# Antibody Fv replacements at a surface of Enterobacter DNA polymerase V

The binder covers a surface of Enterobacter DNA polymerase V that runs from an arginine-bearing N-terminal segment and helix to a hydrophobic patch formed partly by strands, bordered by a polar loop.

Target sequence: MPRSYEIRAAFVEAIQQNQEGYICIRTSDFIASLRKKNWHFTQDDANAWIKQYQPDFADKTTDGSENRYWILRNMGRVF

Starting antibody Fv: VH: QVQLVQSGAEVKKPGASVKVSCKAFGYTFTDADIHWVRQAPGQGLEWVGWIDTESGETNYAQKFQGRVTMTRDTSISTAYMELSRLRSDDTAVYYCAREKTIMSPLDIWGQGTMVTVSS VL: DIQMTQSPSSVSASVGDRVTIACRASESVSVFLNWYQQRPGKAPQLLIYAINILQSGVPSRFSGSGSGTDFTLTINSLQPEDFATYYCQQSRTLPWTFGGGTKLEIK

Numbering is sequential along each chain. Binder residues are marked VH or VL, and all others belong to the target. Structures and outcomes alike come from computation, not from an assay. Each candidate is compared with the parent sequence, the best design up to that point, and its replacements carry forward only where stated.

## The CDR3 loops

Serine in place of VH Thr101 leaves predicted binding about the same. Serine hydrogen-bonds to Asp56, which threonine only grazes here, but this brings no evident advantage and threonine stays.

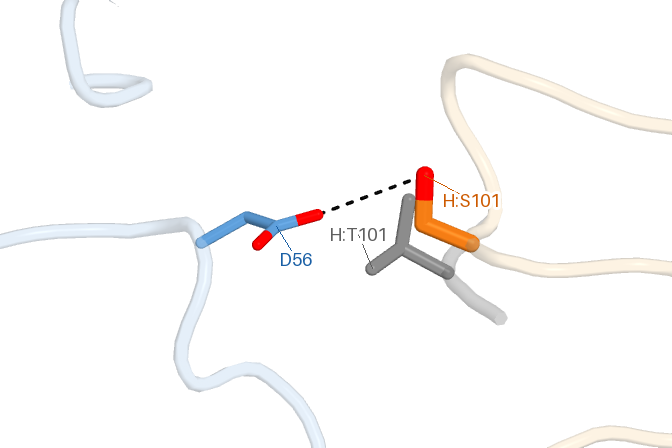
Serine (orange) in place of VH Thr101 (gray), beside the target's Asp56 (blue). In every panel, a dashed line is a polar contact in that particular model; a bond that most other predictions lack is treated as absent in the text.

A candidate with isoleucine in place of VH Ser104 and histidine in place of VL Leu94 is a better predicted binder and becomes the parent sequence. Histidine keeps leucine's contact with Tyr5 and adds a hydrogen bond through its own backbone. Neither residue at VH 104 makes a steady contact, but the two contributions cannot be separated.

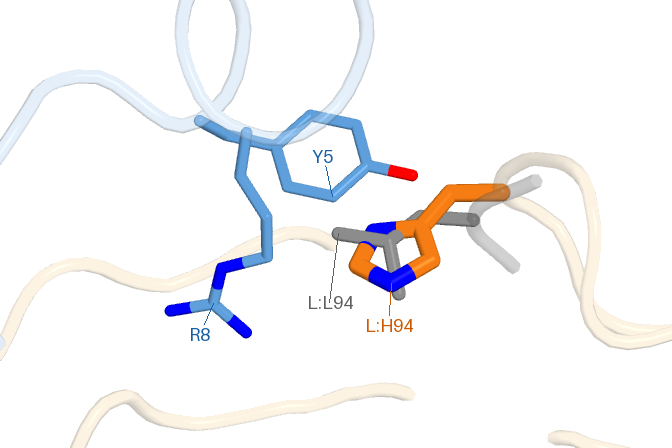
Histidine in place of VL Leu94, with Tyr5 and Arg8.

## The helix face and adjoining strands

Glycine in place of VH Glu57, aspartate in place of VH Ile102 and tryptophan in place of VL Phe32 are together computed to be strongly unfavorable. The pose shifts, and glycine loses the hydrogen bond to the Tyr5 backbone. Aspartate forms a salt bridge with Arg8 but leaves Phe11. Burying a charge may be costly, though no replacement is isolated.

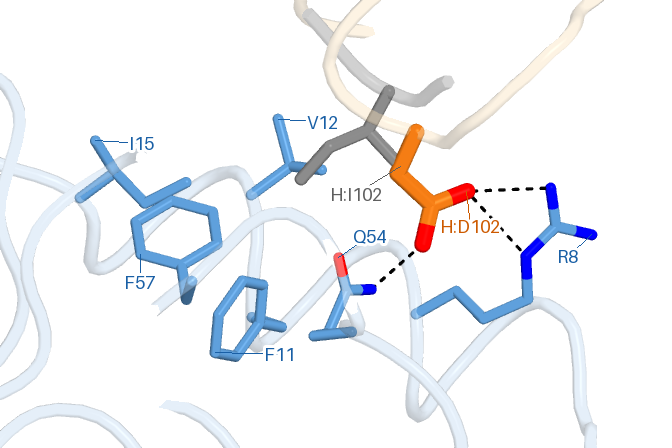
Aspartate in place of VH Ile102, with Arg8, Phe11, Val12 and Gln54.

With tyrosine in place of VH Asp52, valine in place of VH Met103 and leucine in place of VL Phe32, the Fv is predicted to bind more weakly. Tyrosine trades a hydrogen bond to the Met1 backbone for contact with Arg3, valine still meets the strands, and leucine no longer reaches Ile15. Any of the three could contribute.

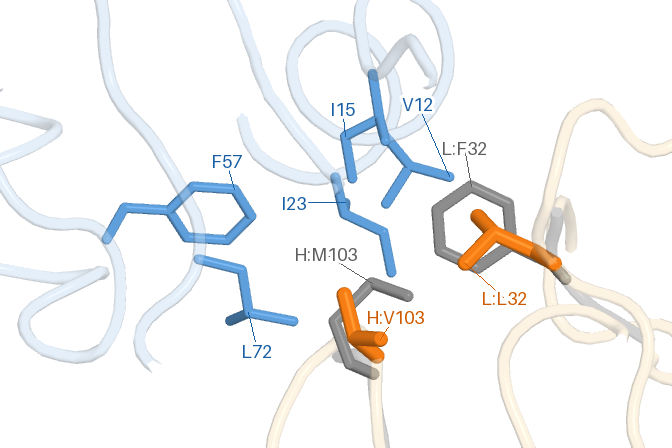
Valine in place of VH Met103 and leucine in place of VL Phe32, with Val12, Ile15, Ile23, Phe57 and Leu72.

Tyrosine in place of VL Arg92 is predicted to improve binding and is kept. Arginine only brushes the helix, whereas tyrosine rests against Val12 and Glu13, suggesting that a ring covers this surface better than a flexible, charged chain.

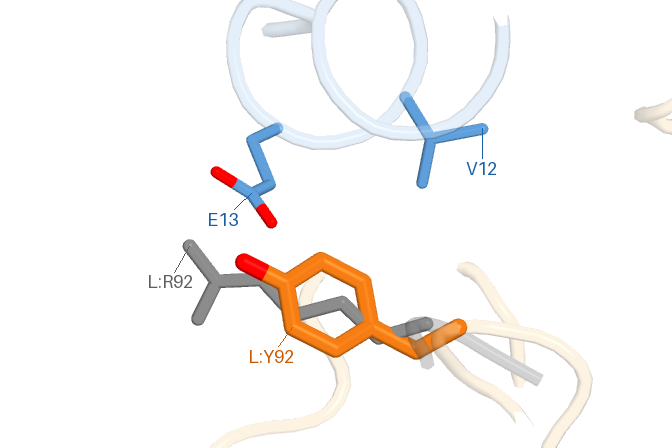
Tyrosine in place of VL Arg92, with Val12 and Glu13.

## The N-terminal segment and central patch

Arginine in place of VH Glu57 is predicted to impair binding. Hydrogen bonds to Ser4 and the Tyr5 backbone disappear, probably because arginine cannot take over the carboxylate's role as an acceptor.

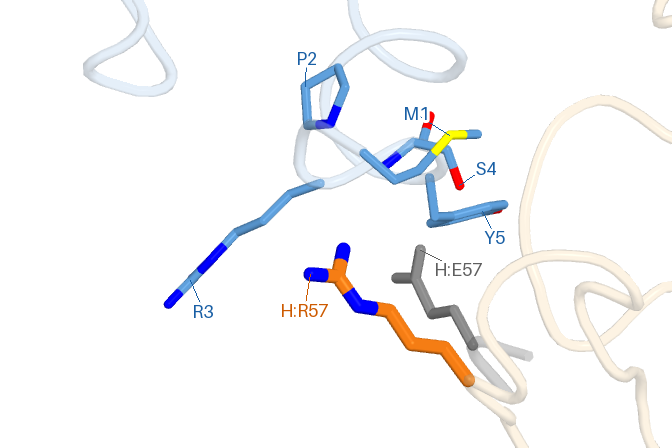
Arginine in place of VH Glu57, with Met1 through Tyr5.

Combining asparagine in place of VH Ile102, tryptophan in place of VL Phe32 and valine in place of VL Asn52 gives a much poorer predicted binder. The pose shifts, and asparagine gives up isoleucine's contacts with Arg8, Phe11 and Val12, a plausible but unisolated cause. Tryptophan retains Val12 and Ile15, while VL 52 remains peripheral.

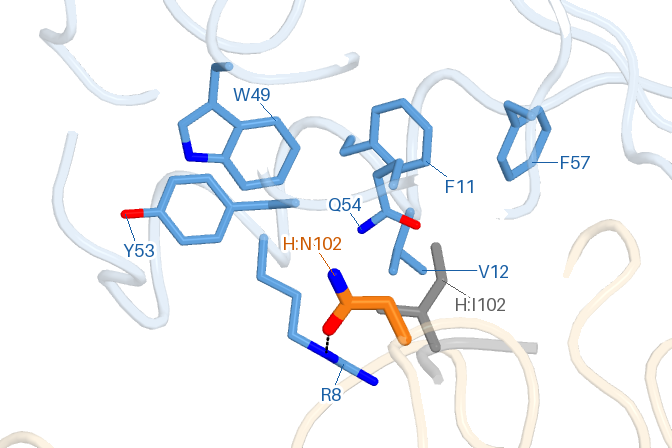
Asparagine in place of VH Ile102, with Arg8, Phe11, Val12, Tyr53 and Gln54.

Alanine in place of VL Val31 is computed to be unfavorable. Valine lies against Gln17 and Ile23, and a lone methyl group appears too short to engage them.

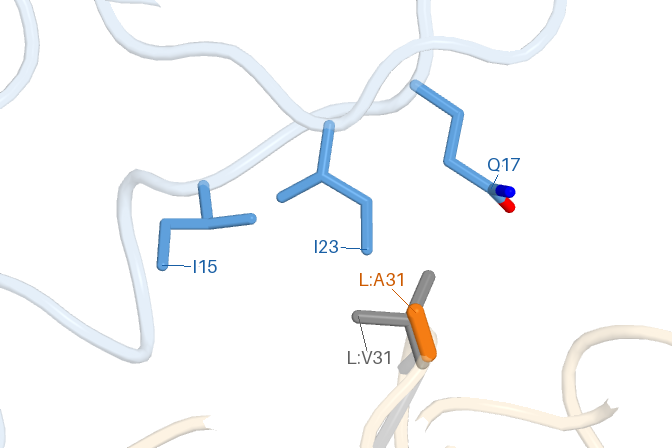
Alanine in place of VL Val31, with Ile15, Gln17 and Ile23.

The candidate with alanine in place of VL Phe32 is predicted to bind far more weakly. Removing the ring loses Ile15 and leaves only a glancing contact with Val12. VH Met103 picks up Ile15, apparently without making up for the lost nonpolar contact.

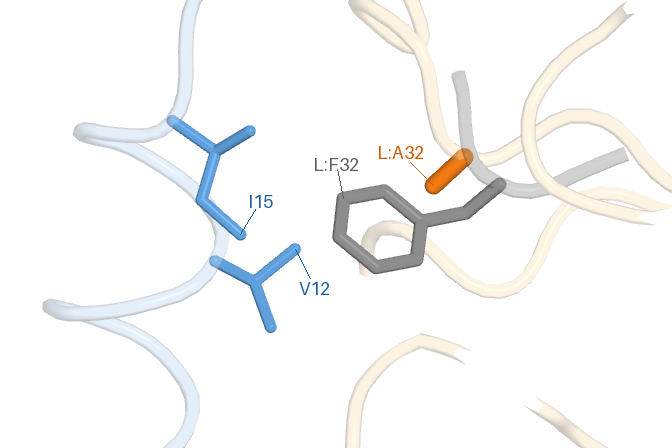
Alanine in place of VL Phe32, with Val12 and Ile15.

Leucine in place of VH Thr101 with tryptophan in place of VH Met103 is predicted to impair binding greatly. Leucine lacks the hydroxyl that bonds to Asp56 in this parent sequence. Tryptophan adds contact with Ile15, but the pose shifts, perhaps to accommodate its bulk.

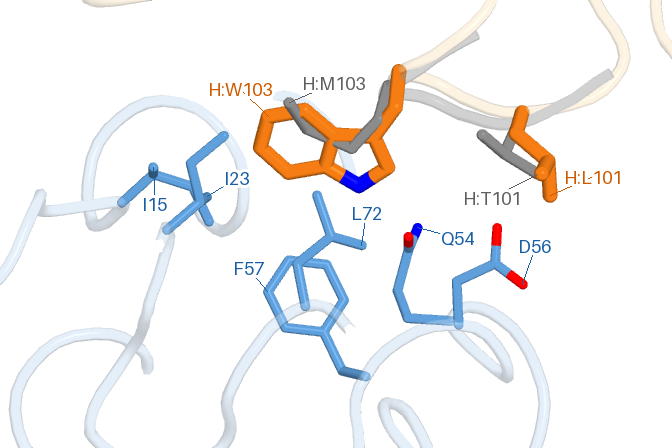
Tryptophan in place of VH Met103 and leucine in place of VH Thr101, with Ile15, Ile23, Asp56, Phe57 and Leu72.

Phenylalanine in place of VH Ile102 is computed to be highly unfavorable. The ring gains Ile15 and Phe57 but leaves Arg8, while VH Met103 loses Phe57. The larger side chain may intrude on its neighbor's space, so hydrophobicity alone seems insufficient.

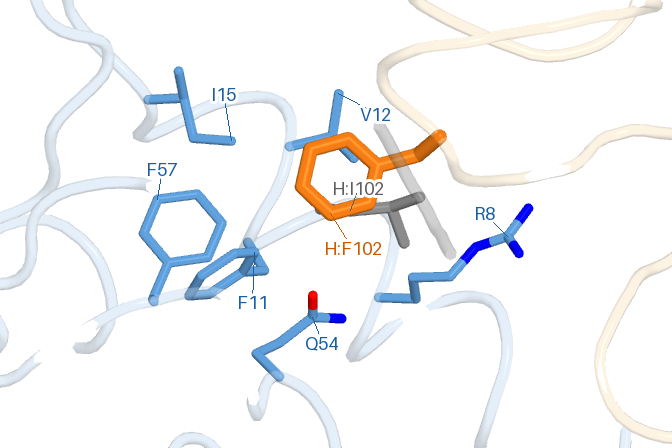
Phenylalanine in place of VH Ile102, with Arg8, Phe11, Ile15 and Phe57.

## The polar rim around Arg3 and Asp56

Aspartate in place of VH Glu57 and proline in place of VL Tyr92 yield a far poorer predicted binder. The shorter acid pairs with Arg3 but abandons the hydrogen bonds to Ser4 and Tyr5, and proline keeps Val12 but loses Glu13. Either loss could matter.

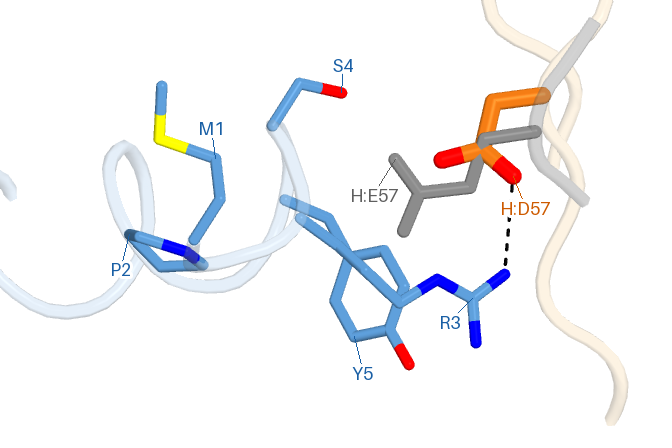
Aspartate in place of VH Glu57, with Arg3, Ser4 and Tyr5.

With glutamine in place of VH Asp31, aspartate in place of VH Ala32 and phenylalanine in place of VL Trp96, the Fv is predicted to bind more tightly. In a shifted pose, glutamine hydrogen-bonds to the Gln52 backbone and, through its own backbone, to Arg3, whereas its predecessor has no steady contact. VH Asp32 only skims Arg3, but VH Asp33 gains a salt bridge to it, and phenylalanine settles against Arg8. All three replacements carry forward, with their individual shares unresolved.

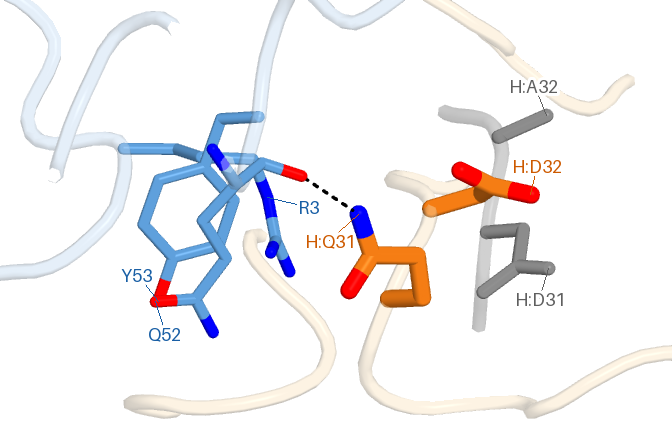
Glutamine in place of VH Asp31 and aspartate in place of VH Ala32, with Arg3, Gln52 and Tyr53.

Tyrosine in place of VH Thr101 plus phenylalanine in place of VL Val31 is predicted to impair binding. The rings reach Pro55 and Ile15, respectively, but threonine's Gln54 contact and Asp56 hydrogen bond are lost, which may outweigh the gains.

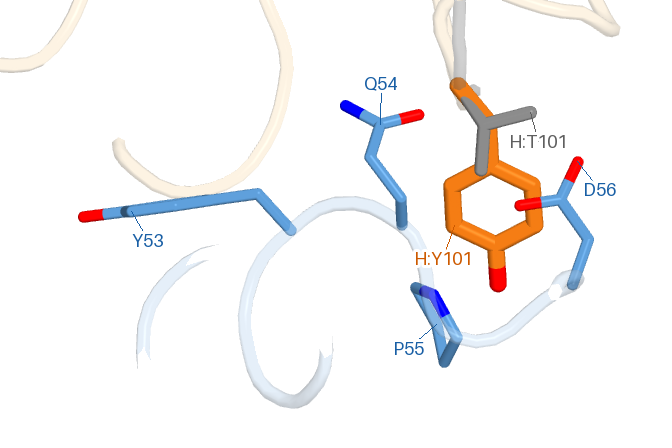
Tyrosine in place of VH Thr101, with Gln54, Pro55 and Asp56.

Isoleucine in place of VH Gln31, glutamate in place of VH Asp33 and tryptophan in place of VL Phe32 are jointly computed to be very unfavorable. Isoleucine loses the Gln52 hydrogen bond, glutamate keeps the Arg3 salt bridge, and tryptophan adds a bond to the Val12 backbone. These local contacts do not readily explain so large a decline.

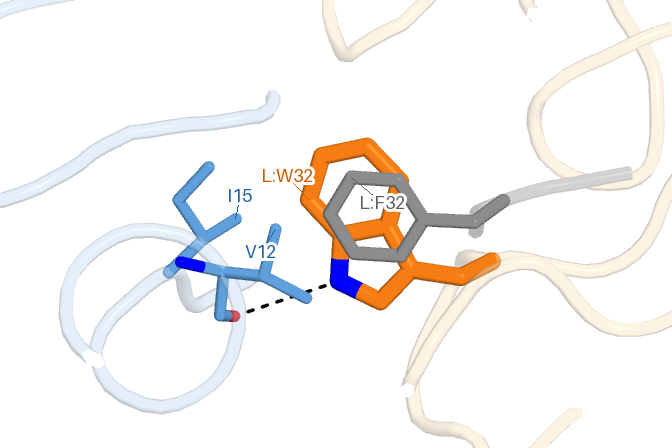
Tryptophan in place of VL Phe32, with Val12 and Ile15.

## The strand patch and CDR-H1

Phenylalanine in place of VH Met103 makes a much poorer predicted binder. The ring keeps Ile23, Phe57 and Leu72 and adds Ile15, but the pose shifts and CDR-H1 loses hydrogen bonds to Arg3 and Gln52. A rigid ring may fit here only at the expense of contacts elsewhere.

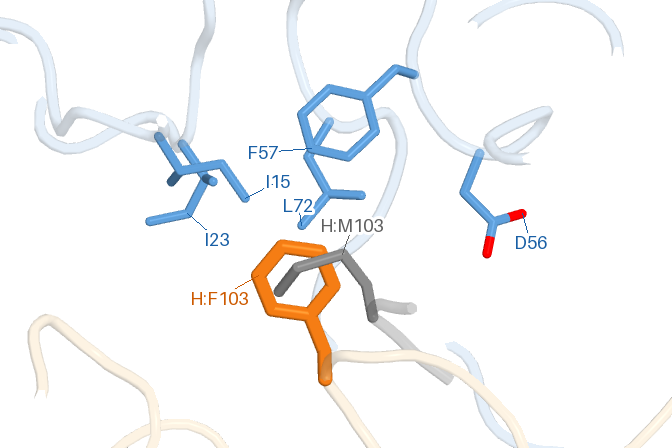
Phenylalanine in place of VH Met103, with Ile15, Ile23, Phe57 and Leu72.

The candidate with glutamine in place of VH Met103 is predicted to bind much more weakly. Although similar in length to methionine, glutamine retains only Leu72, suggesting that a polar amide suits this hydrophobic patch poorly.

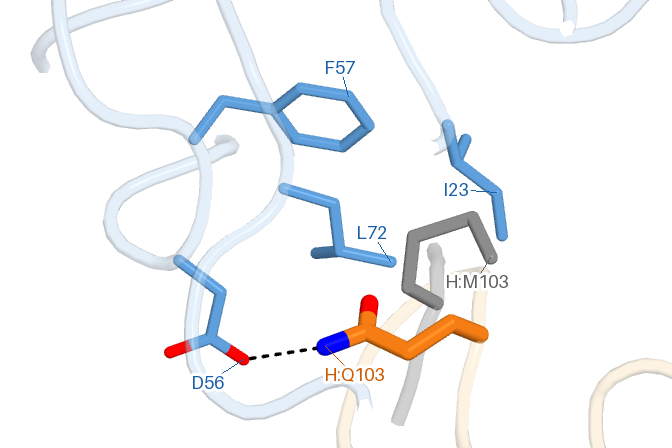
Glutamine in place of VH Met103, with Ile23, Phe57 and Leu72.

Leucine in place of VH Gln31 is computed to be unfavorable. The hydrogen bonds to Arg3 and Gln52 vanish and no lasting contact replaces them, which supports a role for glutamine itself.

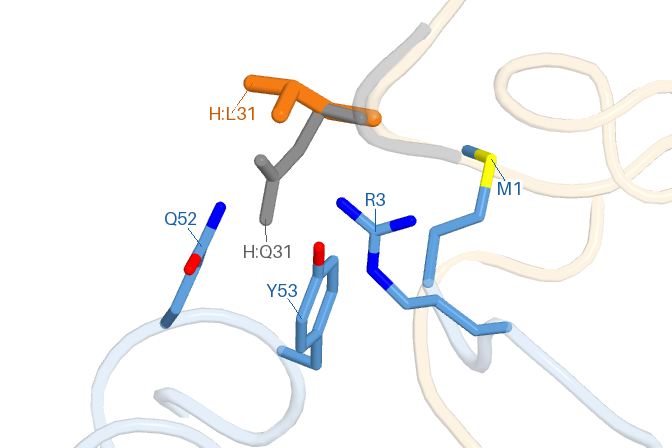
Leucine in place of VH Gln31, with Arg3, Gln52 and Tyr53.

## The whole interface

The best design is a far better predicted binder than the starting Fv, and its interface is modelled with confidence. It carries the new residues VH Gln31, VH Asp32, VH Ile104, VL Tyr92, VL His94 and VL Phe96.

Best design: VH: QVQLVQSGAEVKKPGASVKVSCKAFGYTFTQDDIHWVRQAPGQGLEWVGWIDTESGETNYAQKFQGRVTMTRDTSISTAYMELSRLRSDDTAVYYCAREKTIMIPLDIWGQGTMVTVSS VL: DIQMTQSPSSVSASVGDRVTIACRASESVSVFLNWYQQRPGKAPQLLIYAINILQSGVPSRFSGSGSGTDFTLTINSLQPEDFATYYCQQSYTHPFTFGGGTKLEIK

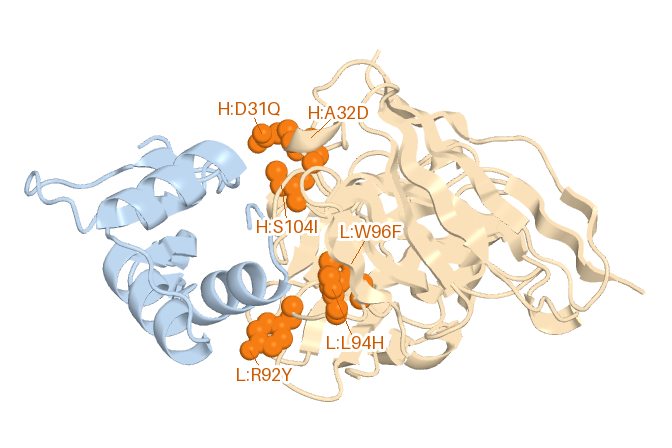
The whole complex, with the target pale blue, the binder pale orange and side chains that differ from the start as orange spheres.

The predictions favor a closely fitted hydrophobic center: isoleucine at VH 102 against Arg8, Phe11 and Gln54, flexible methionine at VH 103 against Ile23, Phe57 and Leu72, and phenylalanine at VL 32 over Val12 and Ile15. Beside it, they favor valine at VL 31 against Gln17 and Ile23, and tyrosine at VL 92 on the helix.

At the rim, the favored design is polar. VH Asp33, VH Asp52 and VH Glu54 pair with Arg3, and VH Glu99 with Arg8, although none is tested alone. VH Gln31 and VH Glu57 hydrogen-bond to the target backbone, and either threonine or serine at VH 101 can bond to Asp56.

The predictions argue against phenylalanine at VH 102 or VH 103, glutamine at VH 103, alanine at VL 31 or VL 32, arginine at VH 57 and leucine at VH 31. Polar residues at VH 102 and tryptophan at VL 32 are also suspect, but appear only in combinations. At the center of this interface, matching the target's shape seems to count for more than touching additional residues.